The binder covered a patch on a thioredoxin domain-containing protein from Candidatus Methanomassiliicoccus intestinalis. This surface consisted of helical segments and their neighboring loops, with exposed phenylalanine rings among small polar residues and charged side chains.

Target sequence: MSKNLEVGEPVPDFELPEASTDTIRLSDVYSSHTTVLAFYQSDFGMMCTVEFMKLTEMYPQFKDLGVQILGISTNSMFTHAGWKTRIMIPFPLLADFDASVTELYGVLEGDIGYLEGRSKRAIFVINKEGILVYKWVTDNPALEPDYDKILTVCKNMSD

Starting design, a 68-residue minibinder: SEEERIRRMLNIMKKYFRKAKEKGNKRYTRRIRNLLDDFIELVENGFEDEAYDEWEMFLKVVEKFEKQ

A model of the two together, with the target as the first chain:
């Protein structure tokens, strides 16, 4: 399948383990909620922690809009459990341990040696029809997404 | 002791990482490295129960790749 998803296209569906050992299917989420997929390099990572603390701070605003956030990395669900506890993340983290979904979404890191096999930092916003409406991907692990832009995109999806 | 057990687990993981690198299997090497790094993070942050679960996952990965 194409590794380069474009705005206006349907996103590939997937089902991944969550930290509580249940699985979450993407289409079960976006059928009811505008969905923010947040791919990131690693649990406990410094910039990843900055990003996810910010998303946690903003999460009440996303919830007020009926938006769900799903974090995705190639860590196991056990590493997710530790990190969620440490920084009190209130939304699911999905374990893409074999990196198949990360590769499917075109965000697998292959150029930075210590991050090889991890996800690049990326944001995908998916509407209730399963269509990609916003995409941000960075090759620079020190860059953060535009959080205000993400929120604005999600506001535009609400009536 | 628990410290001795963790040290032994780390040494075993490091051994398999070196073996994976010598064999040149990039996918297997990547998985072992990620498991090792994640195990260290869990232990250093006080999540020993999760680290033991990570260790069990390491054993499954090794079993799968070494059977091939």
């Amino acid at each position: 399948m194409s590794k380069n998803l474009e705005v206006g296209e349907p996103v590939p569906d997937f089902e991944l383990p969550e930290a509580s050992t249940d699985t979450i299917r993407l289409s079960d989420v976006y059928s009811s909620h505008t969905t923010v997929l947040a791919f990131y390099q690693s649990d406990f990572g410094m910039m990843c922690t900055v990003e996810f603390m910010k998303l946690t701070e903003m999460y009440p605003q996303f919830k007020d809009l009926g938006v769900q956030i799903l974090g995705i990395s190639t860590n196991s669900m056990f590493t997710h459990a530790g990190w969620k506890t440490r920084i009190m993340i209130p939304f699911p983290l999905l374990a893409d341990f074999d990196a198949s979904v990360t590769e499917l979404y075109g965000v697998l890191e292959g150029d930075i040696g210590y991050l090889e096999g991890r996800s690049k930092r990326a944001i995908f916003v998916i509407n209730k029809e399963g269509i990609l409406v916003y995409k941000w991907v960075t090759d620079n692990p020190a860059l953060e997404p535009d959080y205000d832009k993400i929120l604005t995109v999600c506001k535009n999806m609400s009536d | 002791s628990e410290e001795e057990r963790i040290r032994r687990m780390l040494n075993i993981m490091k051994k398999y990482f070196r073996k994976a690198k010598e064999k040149g299997n990039k996918r297997y090497t990547r998985r072992i490295r990620n498991l090792l790094d994640d195990f260290i993070e869990l232990v250093e942050n006080g999540f020993e129960d999760e680290a033991y679960d990570e260790w069990e996952m390491f054993l499954k990965v090794v079993e799968k790749f070494e059977k091939q």

The binder met the target with its second and third helices and the loop between them. Each step altered the best design so far and was compared with it. All structures and outcomes were computed, and none was checked by experiment.

Step 1 was Asn34→Trp + Leu42→Tyr, both in the binder's second helix. Asn34 had hydrogen-bonded to target Arg118, and Leu42 had rested against target Phe44 and Thr79. The pair was predicted to destabilize the complex greatly and was dropped. The variant could not be placed reliably on the target. Either larger ring may have crowded the interface, but their effects were not separated.

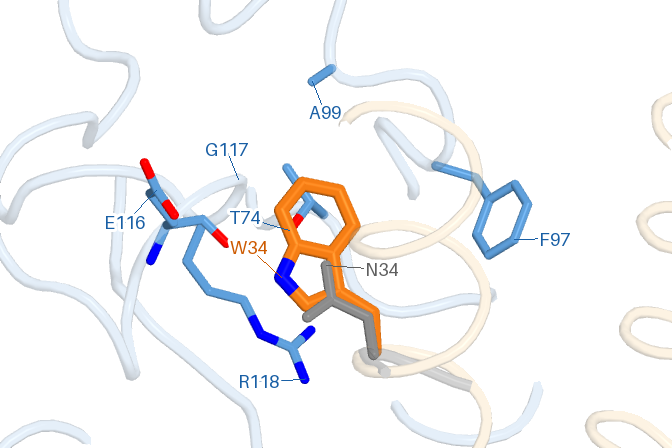
Asn34→Trp laid onto the earlier pose near target Phe97, Gly117 and Arg118, with the old side chain gray, the new one orange and target residues blue. Only one of the repeated predictions is pictured each time, with dashes for its possible hydrogen bonds; some don't hold up in repeat predictions, and the text doesn't count them.

In step 2, Phe47→Pro changed the binder's loop, where the phenylalanine had lain against target Phe44, Gly82, Thr85 and Arg86. A large destabilization was predicted, so Phe47 stayed. Proline reached only Gly82. Its small ring probably could not cover the same surface, and its constrained backbone may also have strained the loop.

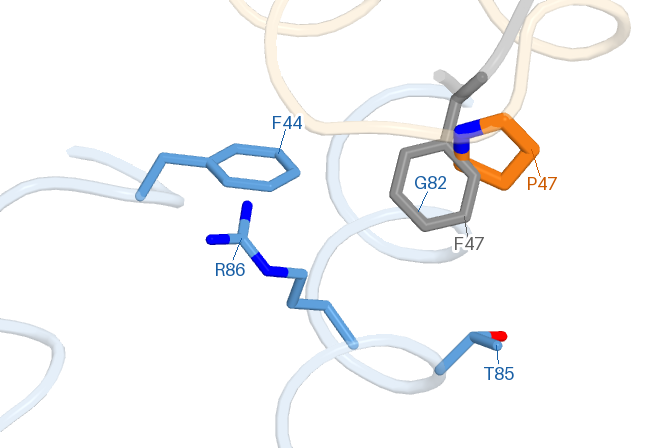
Phe47→Pro with target Phe44, Gly82, Thr85 and Arg86.

Step 3, Glu41→Ala, shortened a second-helix residue that had touched target Phe44. This was predicted to stabilize the complex and was carried forward. Alanine still touched Phe44, and binder Arg31 gained a hydrogen bond to the backbone of target Phe97. A small, helix-favoring residue plausibly suited the edge of an aromatic ring better than a flexible acid did.

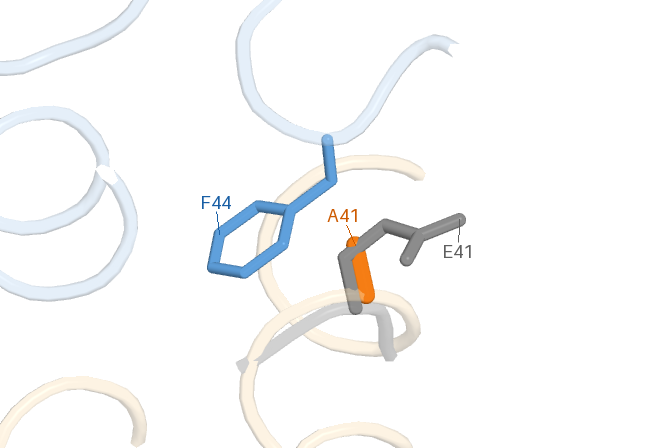
Glu41→Ala beside target Phe44.

Step 4 combined Arg31→Val + Asp38→Thr in the second helix. Arg31 had contacted target Phe97 and Asp98 and hydrogen-bonded to their backbone. Asp38 had hydrogen-bonded to target Asn75, touched Thr79 and formed a salt bridge with Arg118. The prediction was a severely destabilized complex, and neither substitution was kept. No dependable pose emerged. Lost polar contacts may have contributed, as may the poor helix-forming tendency of these two β-branched residues.

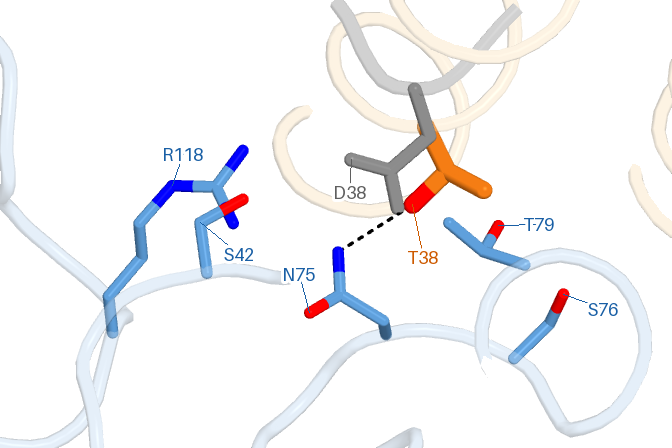
Asp38→Thr near target Asn75, Ser76, Thr79 and Arg118.

Step 5 was Arg31→Lys alone, again replacing the binder arginine that lay along target Phe97 and Asp98. Predicted to stabilize the complex, it became part of the best design so far. Lysine kept the contact and backbone hydrogen bond with Phe97 but lost those with Asp98. The contacts did not explain the gain.

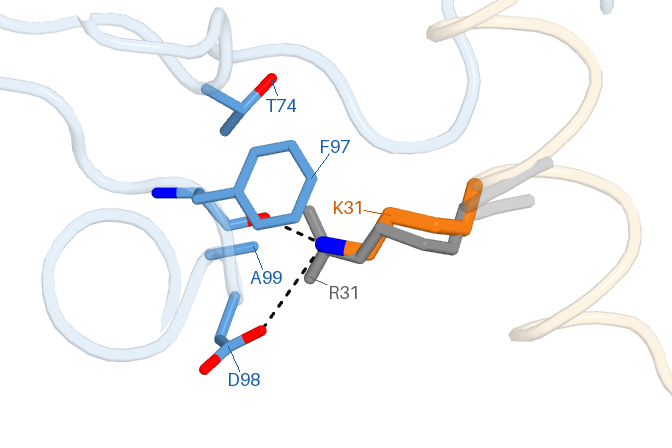
Arg31→Lys with target Phe97 and Asp98.

Step 6, Phe47→Thr, returned to the loop residue spanning target Phe44, Gly82, Thr85 and Arg86. The substitution was predicted to destabilize the complex and was discarded. Threonine made no lasting contact with the target, while binder Glu50 left target Phe78 and hydrogen-bonded to the backbone of Gly82. As with proline, the likely cost was the loss of a broad aromatic face.

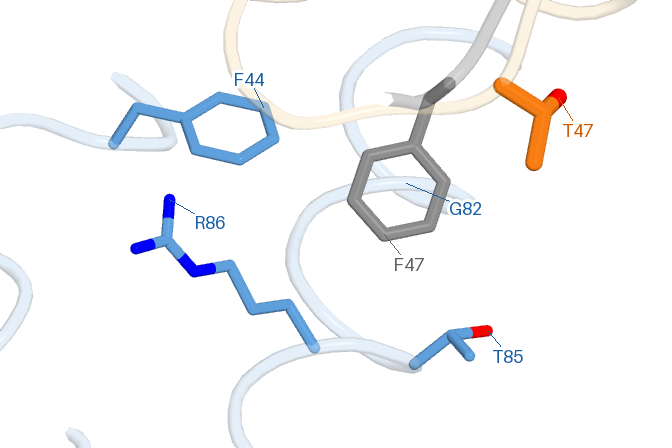
Phe47→Thr with target Phe44, Gly82, Thr85 and Arg86.

Step 7 paired Lys31→Ile + Glu50→Arg. Lys31 had touched target Phe97 and bonded to its backbone, and Glu50, in the third helix, had leaned on target Phe78. Together they were predicted to destabilize the complex, and both were set aside. Ile31 touched target Asp98 instead, and Arg50 touched target Ala81. Binder Arg27 gained a salt bridge to Asp98, but binder Leu35 and Ala41 lost contact with target Phe97 and Phe44, respectively. Reduced coverage of the target's rings may have outweighed the new contacts.

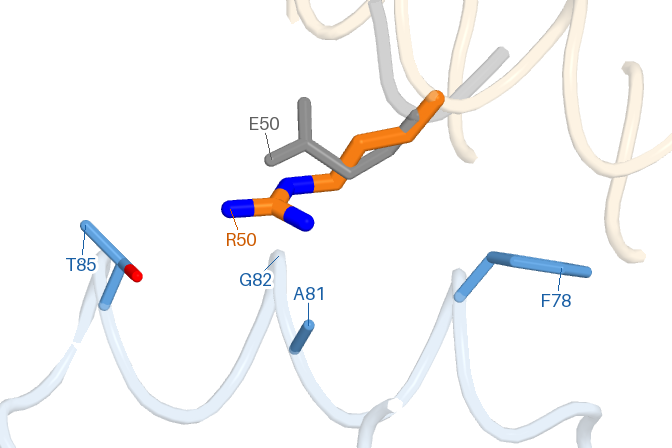
Glu50→Arg near target Phe78 and Ala81.

Step 8 made Asp38→Glu + Asp53→Thr. Asp38 had engaged target Asn75, Thr79 and Arg118, while Asp53, in the third helix, had touched target Phe78. Strong destabilization was predicted, and the pair was not retained. Glu38 hydrogen-bonded to Asn75 and Thr79, and Thr53 still met Phe78. The salt bridge with Arg118 passed to binder Asp37, binder Arg33 came close to that same positive charge, and binder Glu50 lost Phe78. The longer acid may have disturbed the fit, though Thr53 could also have been responsible.

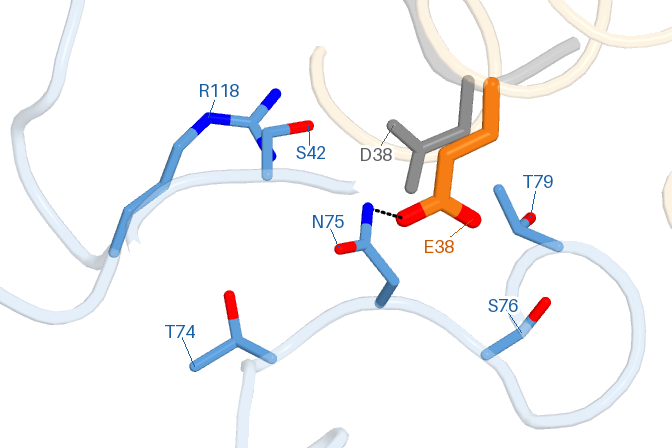
Asp38→Glu among target Asn75, Thr79 and Arg118.

In step 9, Asp38→Asn + Glu50→Leu replaced the binder acid beside target Asn75, Thr79 and Arg118 and the one against target Phe78. The combination was predicted to stabilize the complex, and both substitutions were carried forward. Asn38 gave up the salt bridge but kept the hydrogen bond to Asn75 and fitted against Asn75 and Thr79. Leu50 covered Phe78 and target Ala81. Binder Asn34 gained hydrogen bonds to the backbone of target Thr74 and Phe97, while binder Lys31 lost its backbone bond. A neutral amide may have been easier to bury, and leucine probably suited the nonpolar patch, but neither was tested alone.

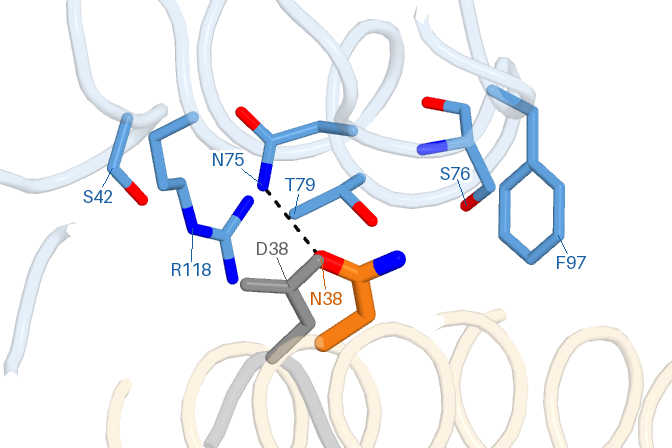
Asp38→Asn among target Asn75, Thr79 and Arg118.

Step 10 was Ala41→His + Asn45→Gln, toward the end of the second helix. Ala41 had by then only grazed target Phe44, whereas Asn45 had contacted it and hydrogen-bonded to target Arg86. The complex was predicted to be destabilized, so the earlier residues remained. Both new side chains met Phe44, and Gln45 bonded to Arg86, with an added backbone hydrogen bond. Binder Asn34, however, lost its bond to the backbone of target Phe97. Extra bulk at this end might have shifted the helix.

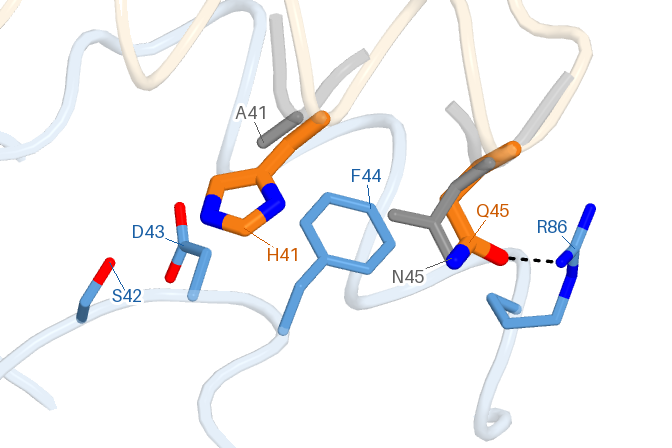
Ala41→His + Asn45→Gln near target Phe44 and Arg86.

Step 11, Asp53→Glu, lengthened the third-helix acid touching target Phe78. Predicted stability was essentially unchanged, and Asp53 was kept. Glutamate made the same contact, suggesting that this position had room for either acid.

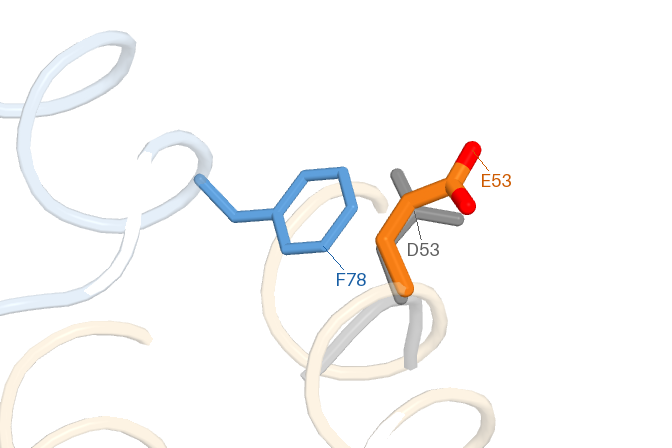
Asp53→Glu beside target Phe78.

Step 12 tested Arg33→Trp in the second helix, where the arginine had hydrogen-bonded to the backbone of target Gly113 and Tyr114. It was predicted neither to stabilize nor to destabilize the complex appreciably and was not adopted. Tryptophan lay against target Gly117 and Arg118, and binder Asn38 gained a hydrogen bond to Arg118. These contacts may have roughly offset the lost bonds.

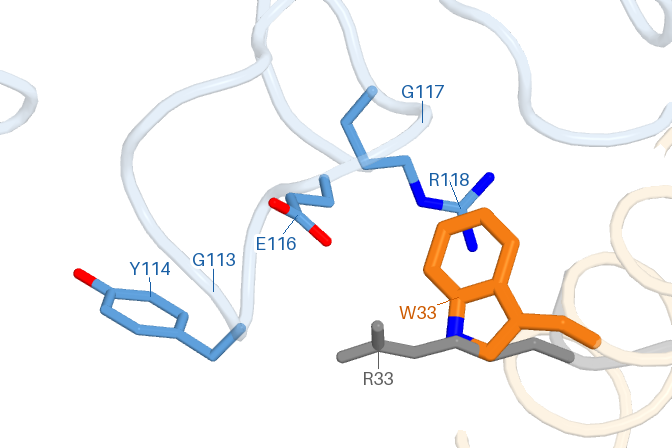
Arg33→Trp near target Gly113, Tyr114, Gly117 and Arg118.

Step 13, Asn38→Lys, replaced the binder amide that had bonded to target Asn75 and nestled against Thr79. Lysine was predicted to destabilize the complex sharply and was rejected. The binder's placement became too uncertain to assign contacts. A long, positive side chain probably fitted poorly in this confined spot near target Arg118.

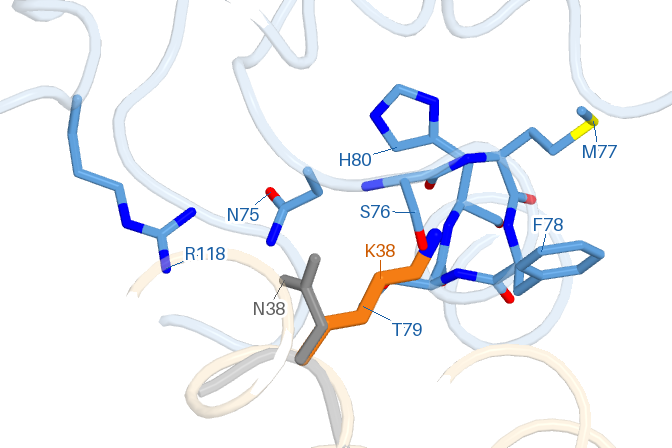
Asn38→Lys laid onto the earlier pose near target Asn75, Thr79 and Arg118.

At step 14 came Lys31→Tyr. The binder lysine had touched target Phe97 and, in this design, formed a salt bridge with target Asp98. The prediction showed about the same stability, so Lys31 stayed. Tyrosine contacted both residues, although binder Arg33 lost its bonds to the target backbone and binder Asn34 lost its bond to Phe97. Aromatic contact may have compensated, and the positive charge appeared dispensable.

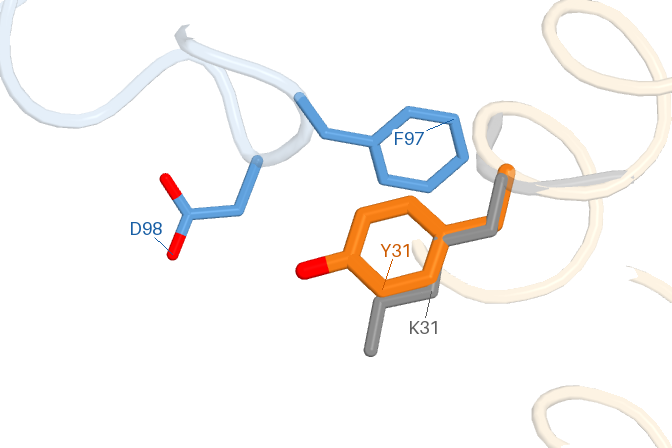
Lys31→Tyr with target Phe97 and Asp98.

Step 15 was Asn38→Val, again at the binder position facing target Asn75 and Thr79. This was predicted to destabilize the complex, and Asn38 remained. Valine touched only Thr79. Binder Asn34 lost its bonds to the backbone of target Thr74 and Phe97, and binder Lys31 traded its salt bridge for a bond to the Phe97 backbone. A branched hydrocarbon cannot hydrogen-bond to Asn75, and it probably disturbed the neighboring polar contacts too.

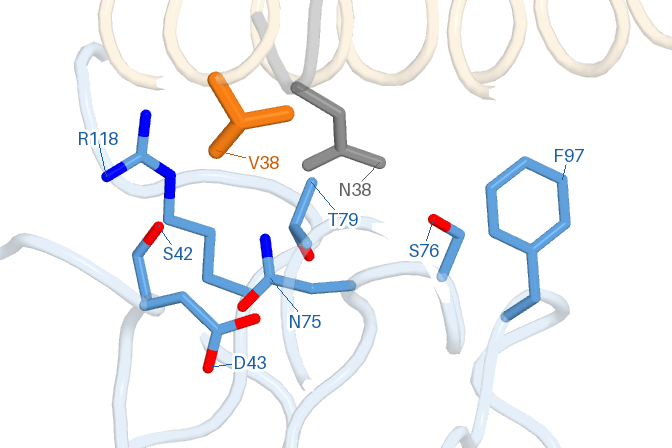
Asn38→Val near target Asn75 and Thr79.

Step 16 joined Asn34→His + Glu54→Asp. Asn34 had hydrogen-bonded to target Arg118 and the backbone of Thr74 and Phe97, while Glu54, in the third helix, had bonded to target Ser76. The pair was predicted to be highly destabilizing and was abandoned. His34 kept a bond to Arg118 and touched target Gly117 but lost the backbone bonds. Asp54 bonded to Ser76 and target Thr79, and binder Arg33 approached the like charge of Arg118. Histidine may have been unable to fit where the small amide had.

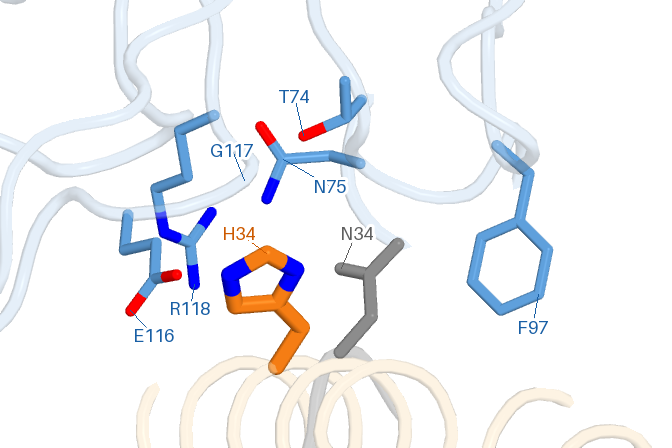
Asn34→His near target Thr74, Phe97, Gly117 and Arg118.

Step 17 isolated Glu54→Asp, shortening the binder side chain bonded to target Ser76. Destabilization was predicted, though less than for the preceding pair, and Glu54 was retained. Aspartate still reached Ser76, but binder Asn34 lost its bonds to target Phe97 and Arg118. The shorter reach may have pulled the binder out of position. The comparison also suggested that His34 had added a penalty of its own.

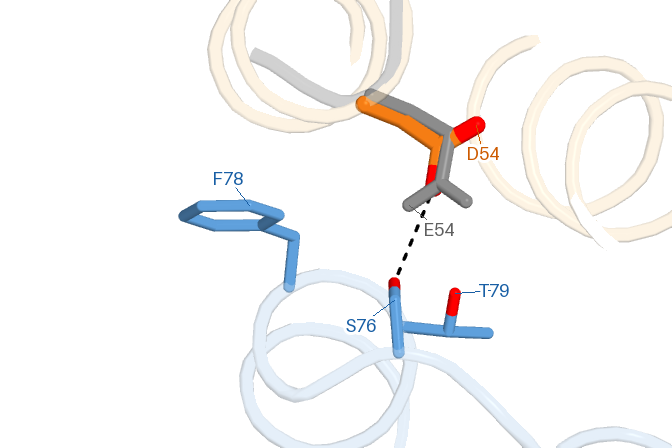
Glu54→Asp near target Ser76, Phe78 and Thr79.

The best design overall came from step 9 and carried Arg31→Lys + Asp38→Asn + Glu41→Ala + Glu50→Leu. Its complex was predicted to be far more stable than the starting one, with a confidently modelled interface.

Final design: SEEERIRRMLNIMKKYFRKAKEKGNKRYTRKIRNLLDNFIALVENGFEDLAYDEWEMFLKVVEKFEKQ

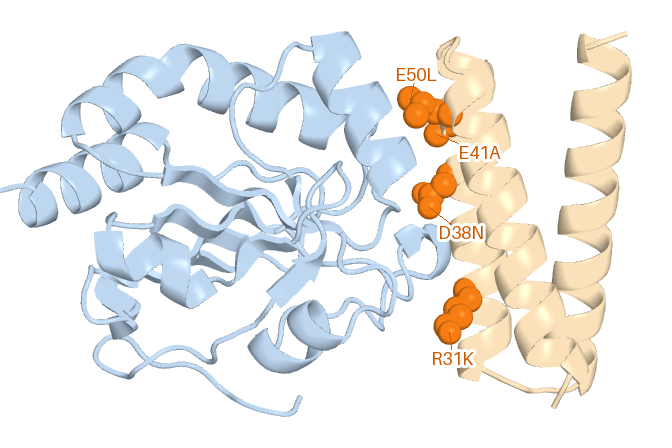
The whole final complex, with the target pale blue, the binder pale orange and the side chains that differ from the start as orange spheres.

For this target, the predictions favored nonpolar cover for the exposed rings around a closely fitted polar center. Binder Phe47 supplied a broad aromatic face over target Phe44, Gly82, Thr85 and Arg86. Binder Leu42, Leu50 and Met57 covered target Phe78, and Leu35 and Met57 met target Phe97, although these were not tested individually. In the center, small amides were favored at binder position 34, facing the Thr74 and Phe97 backbone and Arg118 of the target, and at position 38, facing target Asn75 and Thr79. Binder position 54 favored the reach of glutamate toward target Ser76, and position 41 favored alanine over glutamate.

The predictions allowed more freedom at the binder's edges, accepting lysine or tyrosine at 31, arginine or tryptophan at 33, and either acid at 53. They disfavored proline or threonine at 47, lysine or valine at 38, and a shorter acid at 54. Rings at 34 and extra bulk at 41 and 45 also appeared best avoided, though that evidence came only from paired substitutions.